Substitutions in a minibinder against a Neoroseomonas DUF306 protein

The target is a DUF306 domain-containing protein from Neoroseomonas.

Target sequence: MPLSRRSAMLACLALTAAPAAFAQAPSNLSGHWRTDAIGAARLPATPHPDITFGAEGRAYGSSGCSRFMGGFTLDGAALRFDPIAGTRMACEPPAMEVEQRFLDALAAVRGWRLEGPALLLTDGTGATVLRLLRAEAG

Starting minibinder: MRRRRRFSPYFDDEFIRFLVEAARRRGLPNERIPPYLIRDDEELERARRLAEEEGGQPLELYGPRGPRILIIYRGDVEELREVVDEVFDRLAR

Backbone model:
């Protein structure tokens, strides 16, 4: 039986299977986090890289002296960042070193867990590569 | 029904358009932010030398699947940072 214009549109919508949905971070992970330590090393007073776990599987923030953005995927406690895009701007050596260590740590992340107020991002062996604390919106 | 838009971390013509637009709003001449596609390390090093000779600040944009883009900017580096921050904030939303 032929259908109306709206029925044809509904048939088109029915044929559009949703693609794999972007990860939606749970409320205890989503939001803005500031880095307290990279690996075992606590950071100096500045810079403190930050990450926002945003909508639709987007992560973004500052790596020190540069901005970054990229996707992430979640499956329970498993967490992985897609390769990230960023800028590279010159800044003073302490910030550049922190930036490189932060980006290397992000690439190694394979899991996450909470420990009190801290977010721990862990590598494939379970070792903590990033420790973060919630940041207040500015 | 529209599918959810996949977030894309790659720099493309839209990113360059936003960058030029943001610079223009701040009164920066857009002819000072030319997008260049850099194909190899030799071309990158030549572009860096050109930026220094022109008194500019190189800005490298890169991602795993996008072209490397060197923007030669003459001006206060903090003004360039503000432009970049605005564009990243816009893309993250």
């Amino acid at each position: 039986m032929p259908l109306s214009r709206r029925s044809a549109m509904l048939a088109c919508l029915a044929l559009t299977a949703a693609p794999a949905a972007f990860a939606q971070a749970p409320s205890n992970l989503s939001g803005h986090w500031r880095t307290d330590a990279i690996g075992a090393a606590r950071l100096p007073a500045t810079p403190h890289p930050d990450i926002t776990f945003g909508a639709e599987g987007r992560a973004y923030g500052s790596s020190g002296c540069s901005r970054f953005m990229g996707g992430f995927t979640l499956d329970g406690a498993a967490l992985r960042f897609d390769p990230i895009a960023g800028t590279r701007m010159a800044c003073e050596p302490p910030a550049m070193e922190v930036e490189q260590r932060f980006l290397d740590a992000l690439a190694a992340v394979r899991g996450w867990r909470l420990e009190g107020p801290a977010l721990l991002l862990t590598d494939g062996t379970g070792a903590t590569v990033l420790r973060l604390l919630r940041a207040e919106a500015g | 029904m529209r599918r959810r838009r996949r977030f894309s971390p790659y720099f493309d013509d839209e990113f360059i358009r936003f960058l030029v637009e943001a610079a223009r709003r701040r009164g920066l001449p857009n002819e000072r932010i030319p997008p260049y596609l850099i194909r190899d390390d030799e071309e990158l090093e030549r572009a860096r030398r050109l930026a220094e000779e022109e008194g500019g600040q190189p800005l490298e944009l890169y991602g795993p699947r996008g072209p490397r883009i060197l923007i030669i900017y003459r001006g206060d580096v903090e003004e360039l940072r503000e432009v970049v921050d605005e564009v990243f904030d816009r893309l993250a939303r």

Every structure here, and every gain, loss or lack of effect, was computed rather than measured.

Step 1. G63Y+P64Y left predicted binding about the same. In this binder loop, Tyr63 packed against target Ala85, which glycine had only grazed. Tyr64 gave up proline's contact with target Pro83, hydrogen-bonded to Ile84, Gln100 and Asp104, and reached Leu103 and Ala107. Lost packing at binder Phe7 and Leu59, and the approach of binder Arg68 to the like-charged target Arg88, may have offset these gains.

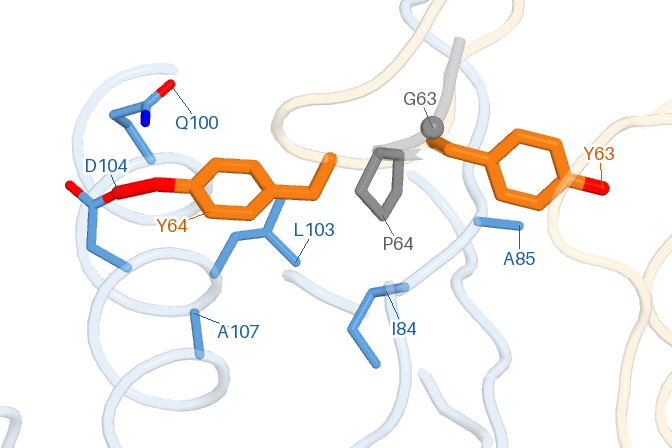
G63Y+P64Y near target Ile84, Ala85, Gln100 and Asp104, with the old binder overlaid on the new pose, old side chains gray, new ones orange and target residues blue. These views use one predicted model apiece and draw its polar contacts as dashes; only those that persist from model to model count as bonds in the text.

Step 2. D85R+F88E was predicted to diminish binding, and no reliable pose emerged. In the parent's third helix, Asp85 formed a salt bridge with target Arg67, while Phe88 lay across target Arg67, Phe68, Met69, Gly86 and Thr87. Arginine would face a like charge and glutamate would put a charge on a largely nonpolar patch, so either could have been responsible.

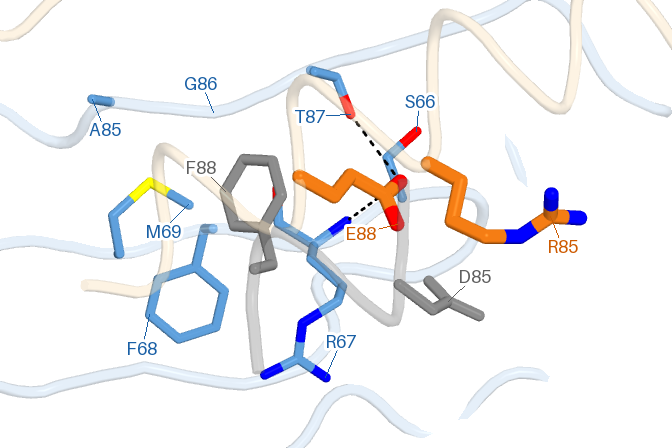
D85R+F88E beside target Arg67, Phe68, Met69 and Thr87.

Step 3. With P9V+F88T, the modelled interaction got weaker and the binder could not be placed with confidence. Pro9, in the binder's N-terminal loop, had rested on target Gly70 and Ala85. Threonine is too small to cover the surface under Phe88, a plausible cause, although losing proline's rigidity may also have mattered.

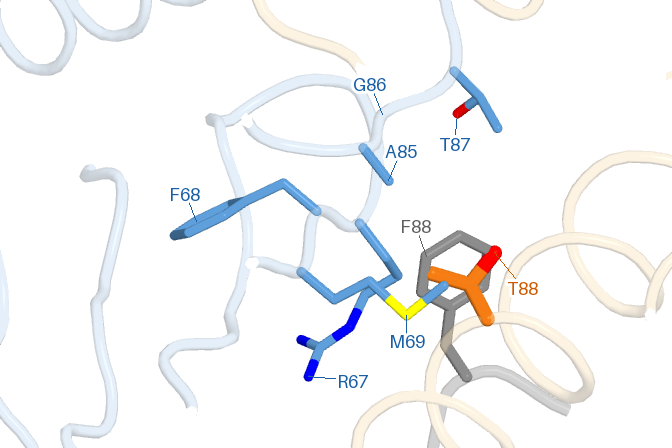
F88T beside target Arg67, Phe68, Met69 and Gly86.

Step 4. P9I+V84M also weakened the modelled interaction, leaving the pose uncertain. Binder Val84, in the third helix, had packed against target Thr87. The longer methionine may have crowded that contact, or isoleucine may have disturbed the loop that Pro9 held against the target.

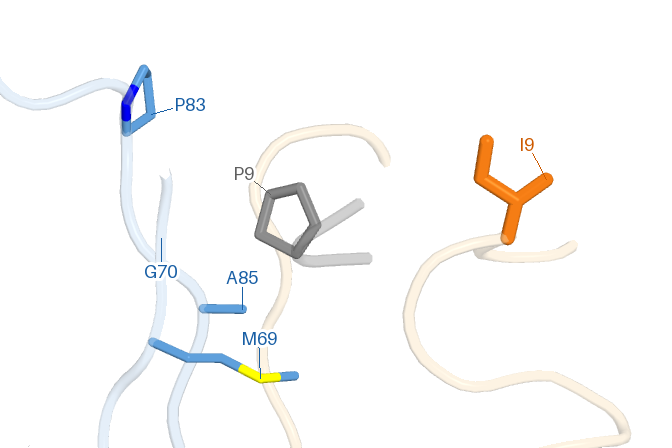
P9I near target Met69, Gly70 and Ala85, with the variant overlaid on the parent's pose.

Step 5. Predicted binding diminished with R6D+D85Y, again without a dependable pose. Binder Arg6 had just reached target Asp82, so aspartate brought a like charge to that neighbourhood. Tyr85 meanwhile could not form a salt bridge with target Arg67. Both changes probably worsened the charge match.

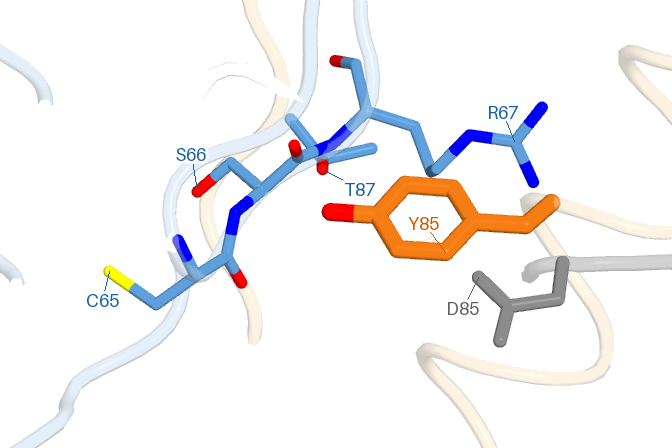
D85Y near target Ser66, Arg67 and Thr87, with the variant overlaid on the parent's pose.

Step 6. R81I+R93Y was predicted to diminish binding and gave no convincing placement. Binder Arg81, in the third helix, had hydrogen-bonded to the backbone of target Cys65, which an isoleucine side chain cannot do, and had packed on Met89. The terminal Arg93 had bonded to target Arg58 through its backbone, so the cost of tyrosine there was less obvious.

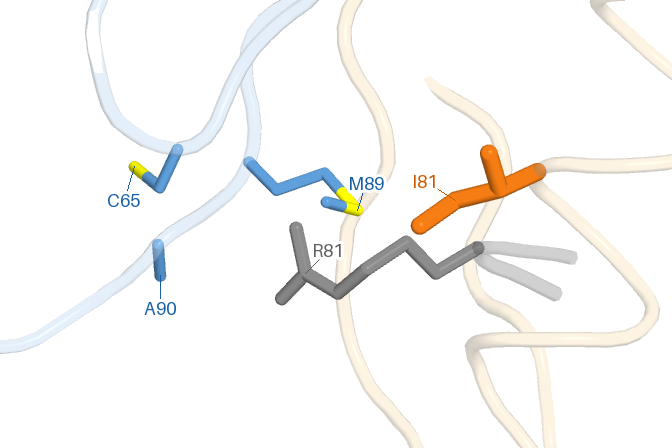
R81I near target Cys65, Met89 and Ala90.

Step 7. D85F+A92Q made the modelled interaction weaker, with no trustworthy pose. Phenylalanine removed the charge facing target Arg67. Binder Ala92, at the end of the third helix, had sat against target Tyr60 and made a backbone hydrogen bond to Arg58, and glutamine may have been too bulky there.

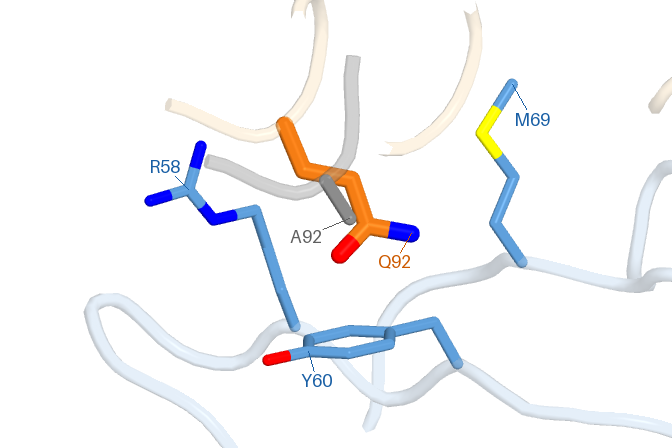
A92Q near target Arg58, Tyr60 and Met69, with the variant overlaid on the parent's pose.

Step 8. S8V+D13E was predicted to boost binding and became the parent. Neither position, in the binder's N-terminal loop and first helix respectively, touched the target steadily before or after. Nearby binder Phe11 gained packing on target Met69, while Leu59 lost its contact with target Thr87 and Asp85 its salt bridge with Arg67. The contacts did not readily explain the gain, which may have come from settling the loop.

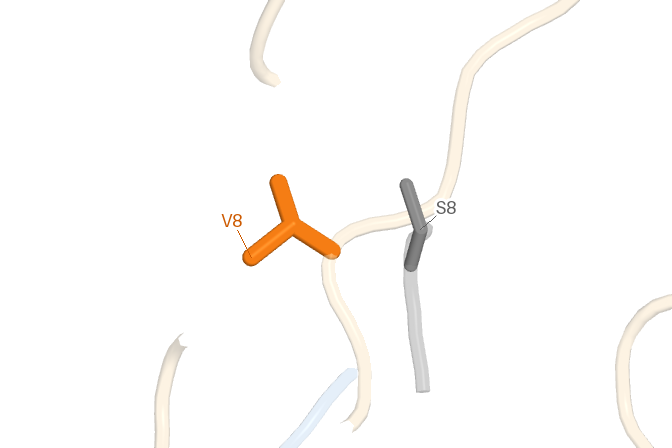
S8V, with no target residue close enough to be drawn.

Step 9. With R2S+L91F, the modelled interaction got stronger, and both substitutions were carried forward. Binder position 2 made no steady contact either way, and Phe91, in the third helix, only brushed target Arg58 and Met69, whereas leucine had packed on Met69. The pose shifted, however, and binder Arg5 now lay against target Ala20 and Phe22, with a backbone hydrogen bond to Ala21. This added patch seemed the likelier source of the gain.

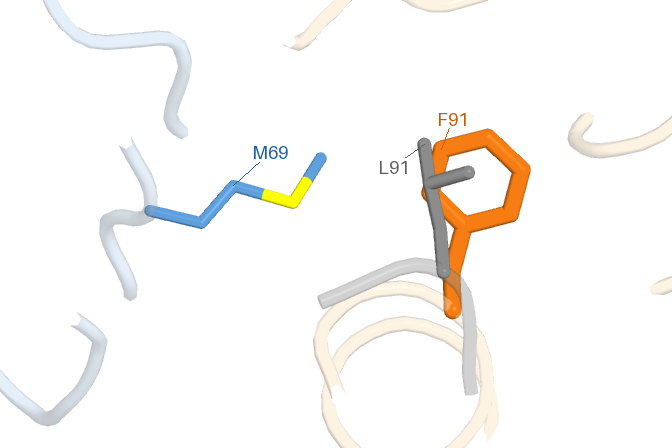
L91F beside target Met69.

Step 10. L59Q+Y62F had little effect on predicted binding, so the parent stayed. In the binder's second strand, Gln59 lost leucine's packing on target Thr87 and Met89. Phe62 lost Thr87 but kept tyrosine's packing on target Ala85, Gly86 and Arg88 and its backbone bond to Gly86, suggesting that the hydroxyl was dispensable. Elsewhere, binder Phe11 lost contacts, while Phe7 gained a backbone bond to target Gly71 and Asp85 regained its salt bridge.

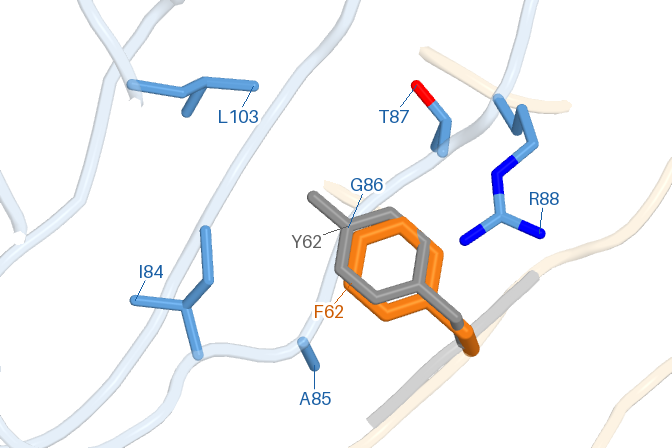
Y62F beside target Ala85, Gly86, Thr87 and Arg88.

Step 11. Y62L+V77L was predicted to diminish binding. Binder Leu62 kept the backbone bond to target Gly86 but packed only on Arg88, while Leu77, in the third helix, merely skimmed target Met89 and Ala90. Binder Glu60 lost its salt bridge to target Arg88, and Arg81 its bond to Cys65. Leucine probably covered the target strand less well than a flat ring.

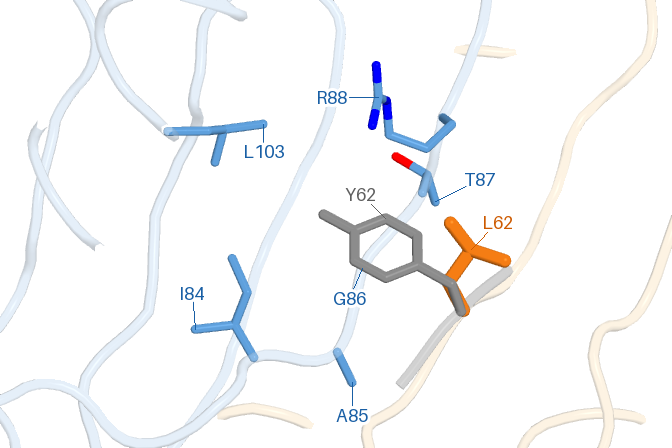
Y62L beside target Ala85, Gly86, Thr87 and Arg88.

Step 12. The modelled interaction got much weaker with Y62A+D89V. Binder Ala62 retained only the backbone bond to target Gly86. Val89, in the third helix, gave up aspartate's salt bridge with target Arg67 for a glancing contact with Tyr60. The pose shifted and binder Arg5 left the target's Ala20 to Phe22 loop. Binder Asp85 paired with Arg67 again, as in the previous step, but apparently could not compensate.

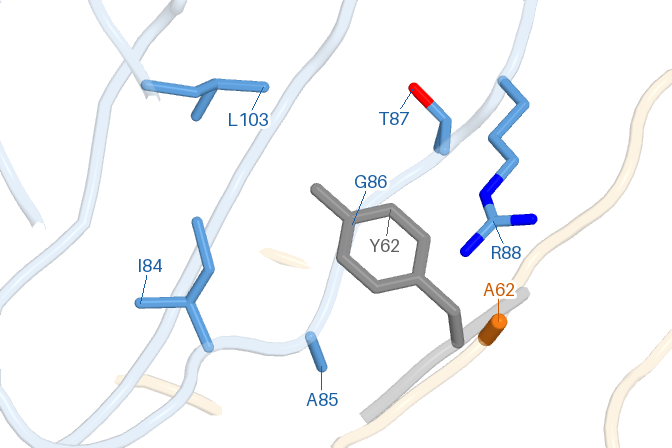
Y62A beside target Ala85, Gly86, Thr87 and Arg88.

Step 13. F7Y+E60W diminished predicted binding. Binder Tyr7 still packed on target Arg58, Gly70 and Gly71 but lost Met69. Binder Trp60 kept the backbone bond to target Arg88 without glutamate's salt bridge, and Leu59 and Pro64 each lost a contact. The missing charge pair and poorer loop packing could both have contributed.

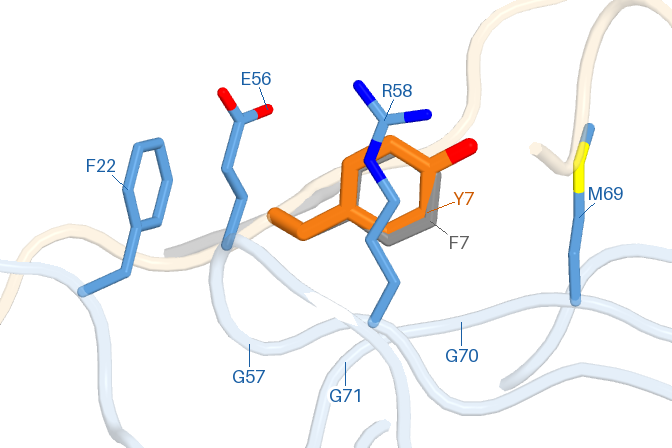
F7Y near target Arg58, Met69, Gly70 and Gly71.

Step 14. L61N+Y62W was predicted to diminish binding sharply, and no credible pose remained. Binder Leu61 had packed on target Thr87, next to Tyr62 in the second strand. The polar asparagine may have destabilized that strand, or tryptophan may have been too large for the space tyrosine filled.

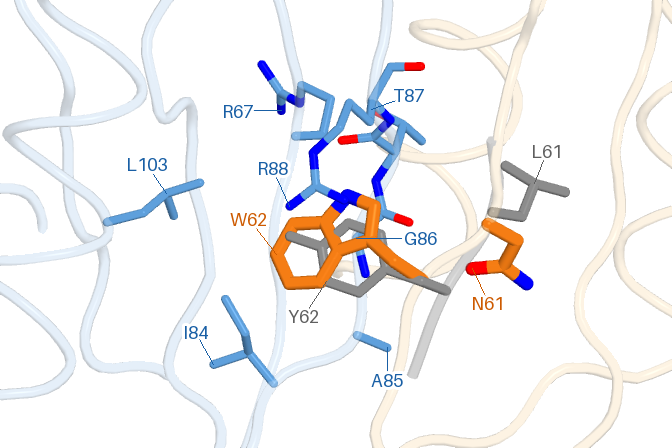
L61N+Y62W near target Ala85, Gly86, Thr87 and Arg88, with the variant overlaid on the parent's pose.

Step 15. Y73F+V84T made the modelled interaction stronger and became the parent. Position 73, in the binder's third strand, made no steady target contact, and Thr84 touched target Arg67 and Thr87 only lightly, where valine had packed on Thr87. Binder Glu45 gained a salt bridge to target Arg88, Glu60 packed against the same arginine, and Pro9 reached target Ile84, although binder Leu61, Asp85 and Ala92 each lost a contact. The benefit looked indirect and could not be assigned to either substitution.

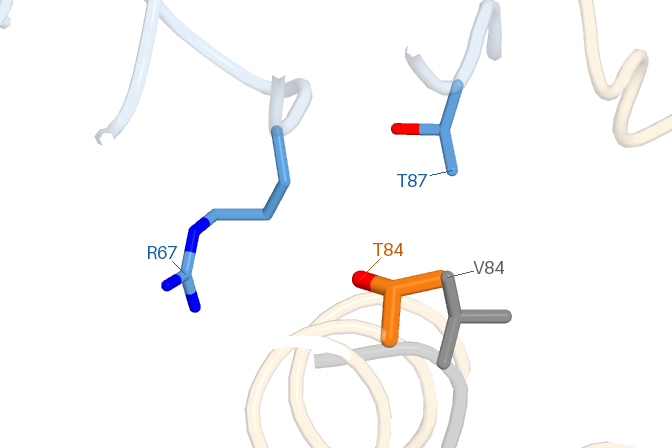
V84T beside target Arg67 and Thr87.

Step 16. R4Y+P58A left the modelled interaction essentially unchanged and was not kept. Binder Tyr4 added target Phe22 to arginine's contact with Ala23, while Ala58, in the second strand, stayed as peripheral as proline had been. Binder Glu45 lost its salt bridge to target Arg88, perhaps cancelling the extra packing.

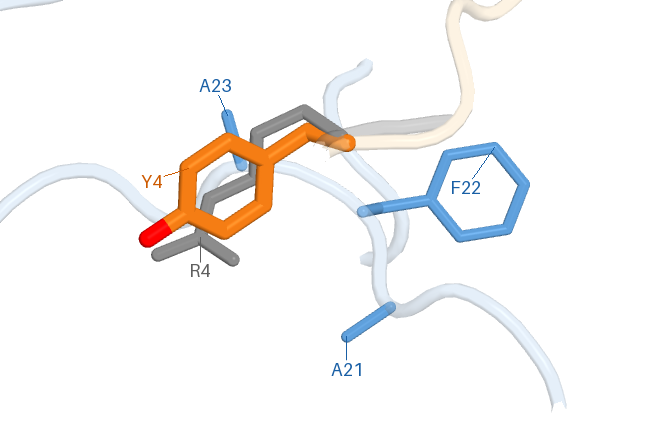
R4Y beside target Ala21, Phe22 and Ala23.

The best design came from step 15 and carried R2S+S8V+D13E+Y73F+V84T+L91F. It had a confidently modelled interface and was predicted to bind far more strongly than the starting minibinder.

Final sequence: MSRRRRFVPYFDEEFIRFLVEAARRRGLPNERIPPYLIRDDEELERARRLAEEEGGQPLELYGPRGPRILIIFRGDVEELREVTDEVFDRFAR

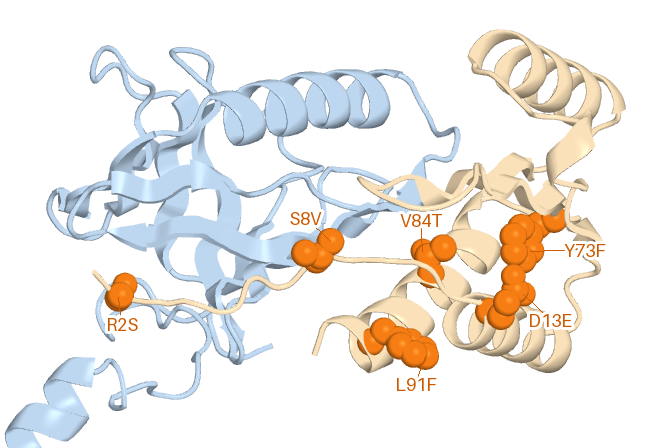
The final complex, with the target pale blue, the binder pale orange and side chains that differ from the start as orange spheres.

The predictions favor a binder that pairs its backbone with target Gly86 and Arg88, through positions 62 and 60, and covers the neighbouring surface with nonpolar side chains. Position 62 appears to want tyrosine or phenylalanine. Binder Phe88, Phe7, Pro9 and Phe11 cover the patch around target Met69, Gly70 and Ala85, while Leu59, Val77 and Leu80 meet target Met89. Acidic residues suit the target's arginines, with binder Glu60 and Glu45 facing Arg88 and Asp89 and Asp85 facing Arg67, although the Asp85 bridge came and went. At the edge, binder Arg6 pairs with target Asp82 and Arg5 lies along Ala20 to Phe22.

Since substitutions always came in pairs, the cautions are inferences. The models argue against shrinking or charging Phe88, replacing Pro9, removing the acids at 60, 85 or 89, putting an aliphatic residue or tryptophan at 62, and adding bulk at 84 or 92. They favor keeping that core and varying positions with little direct contact, where the predicted gains arose.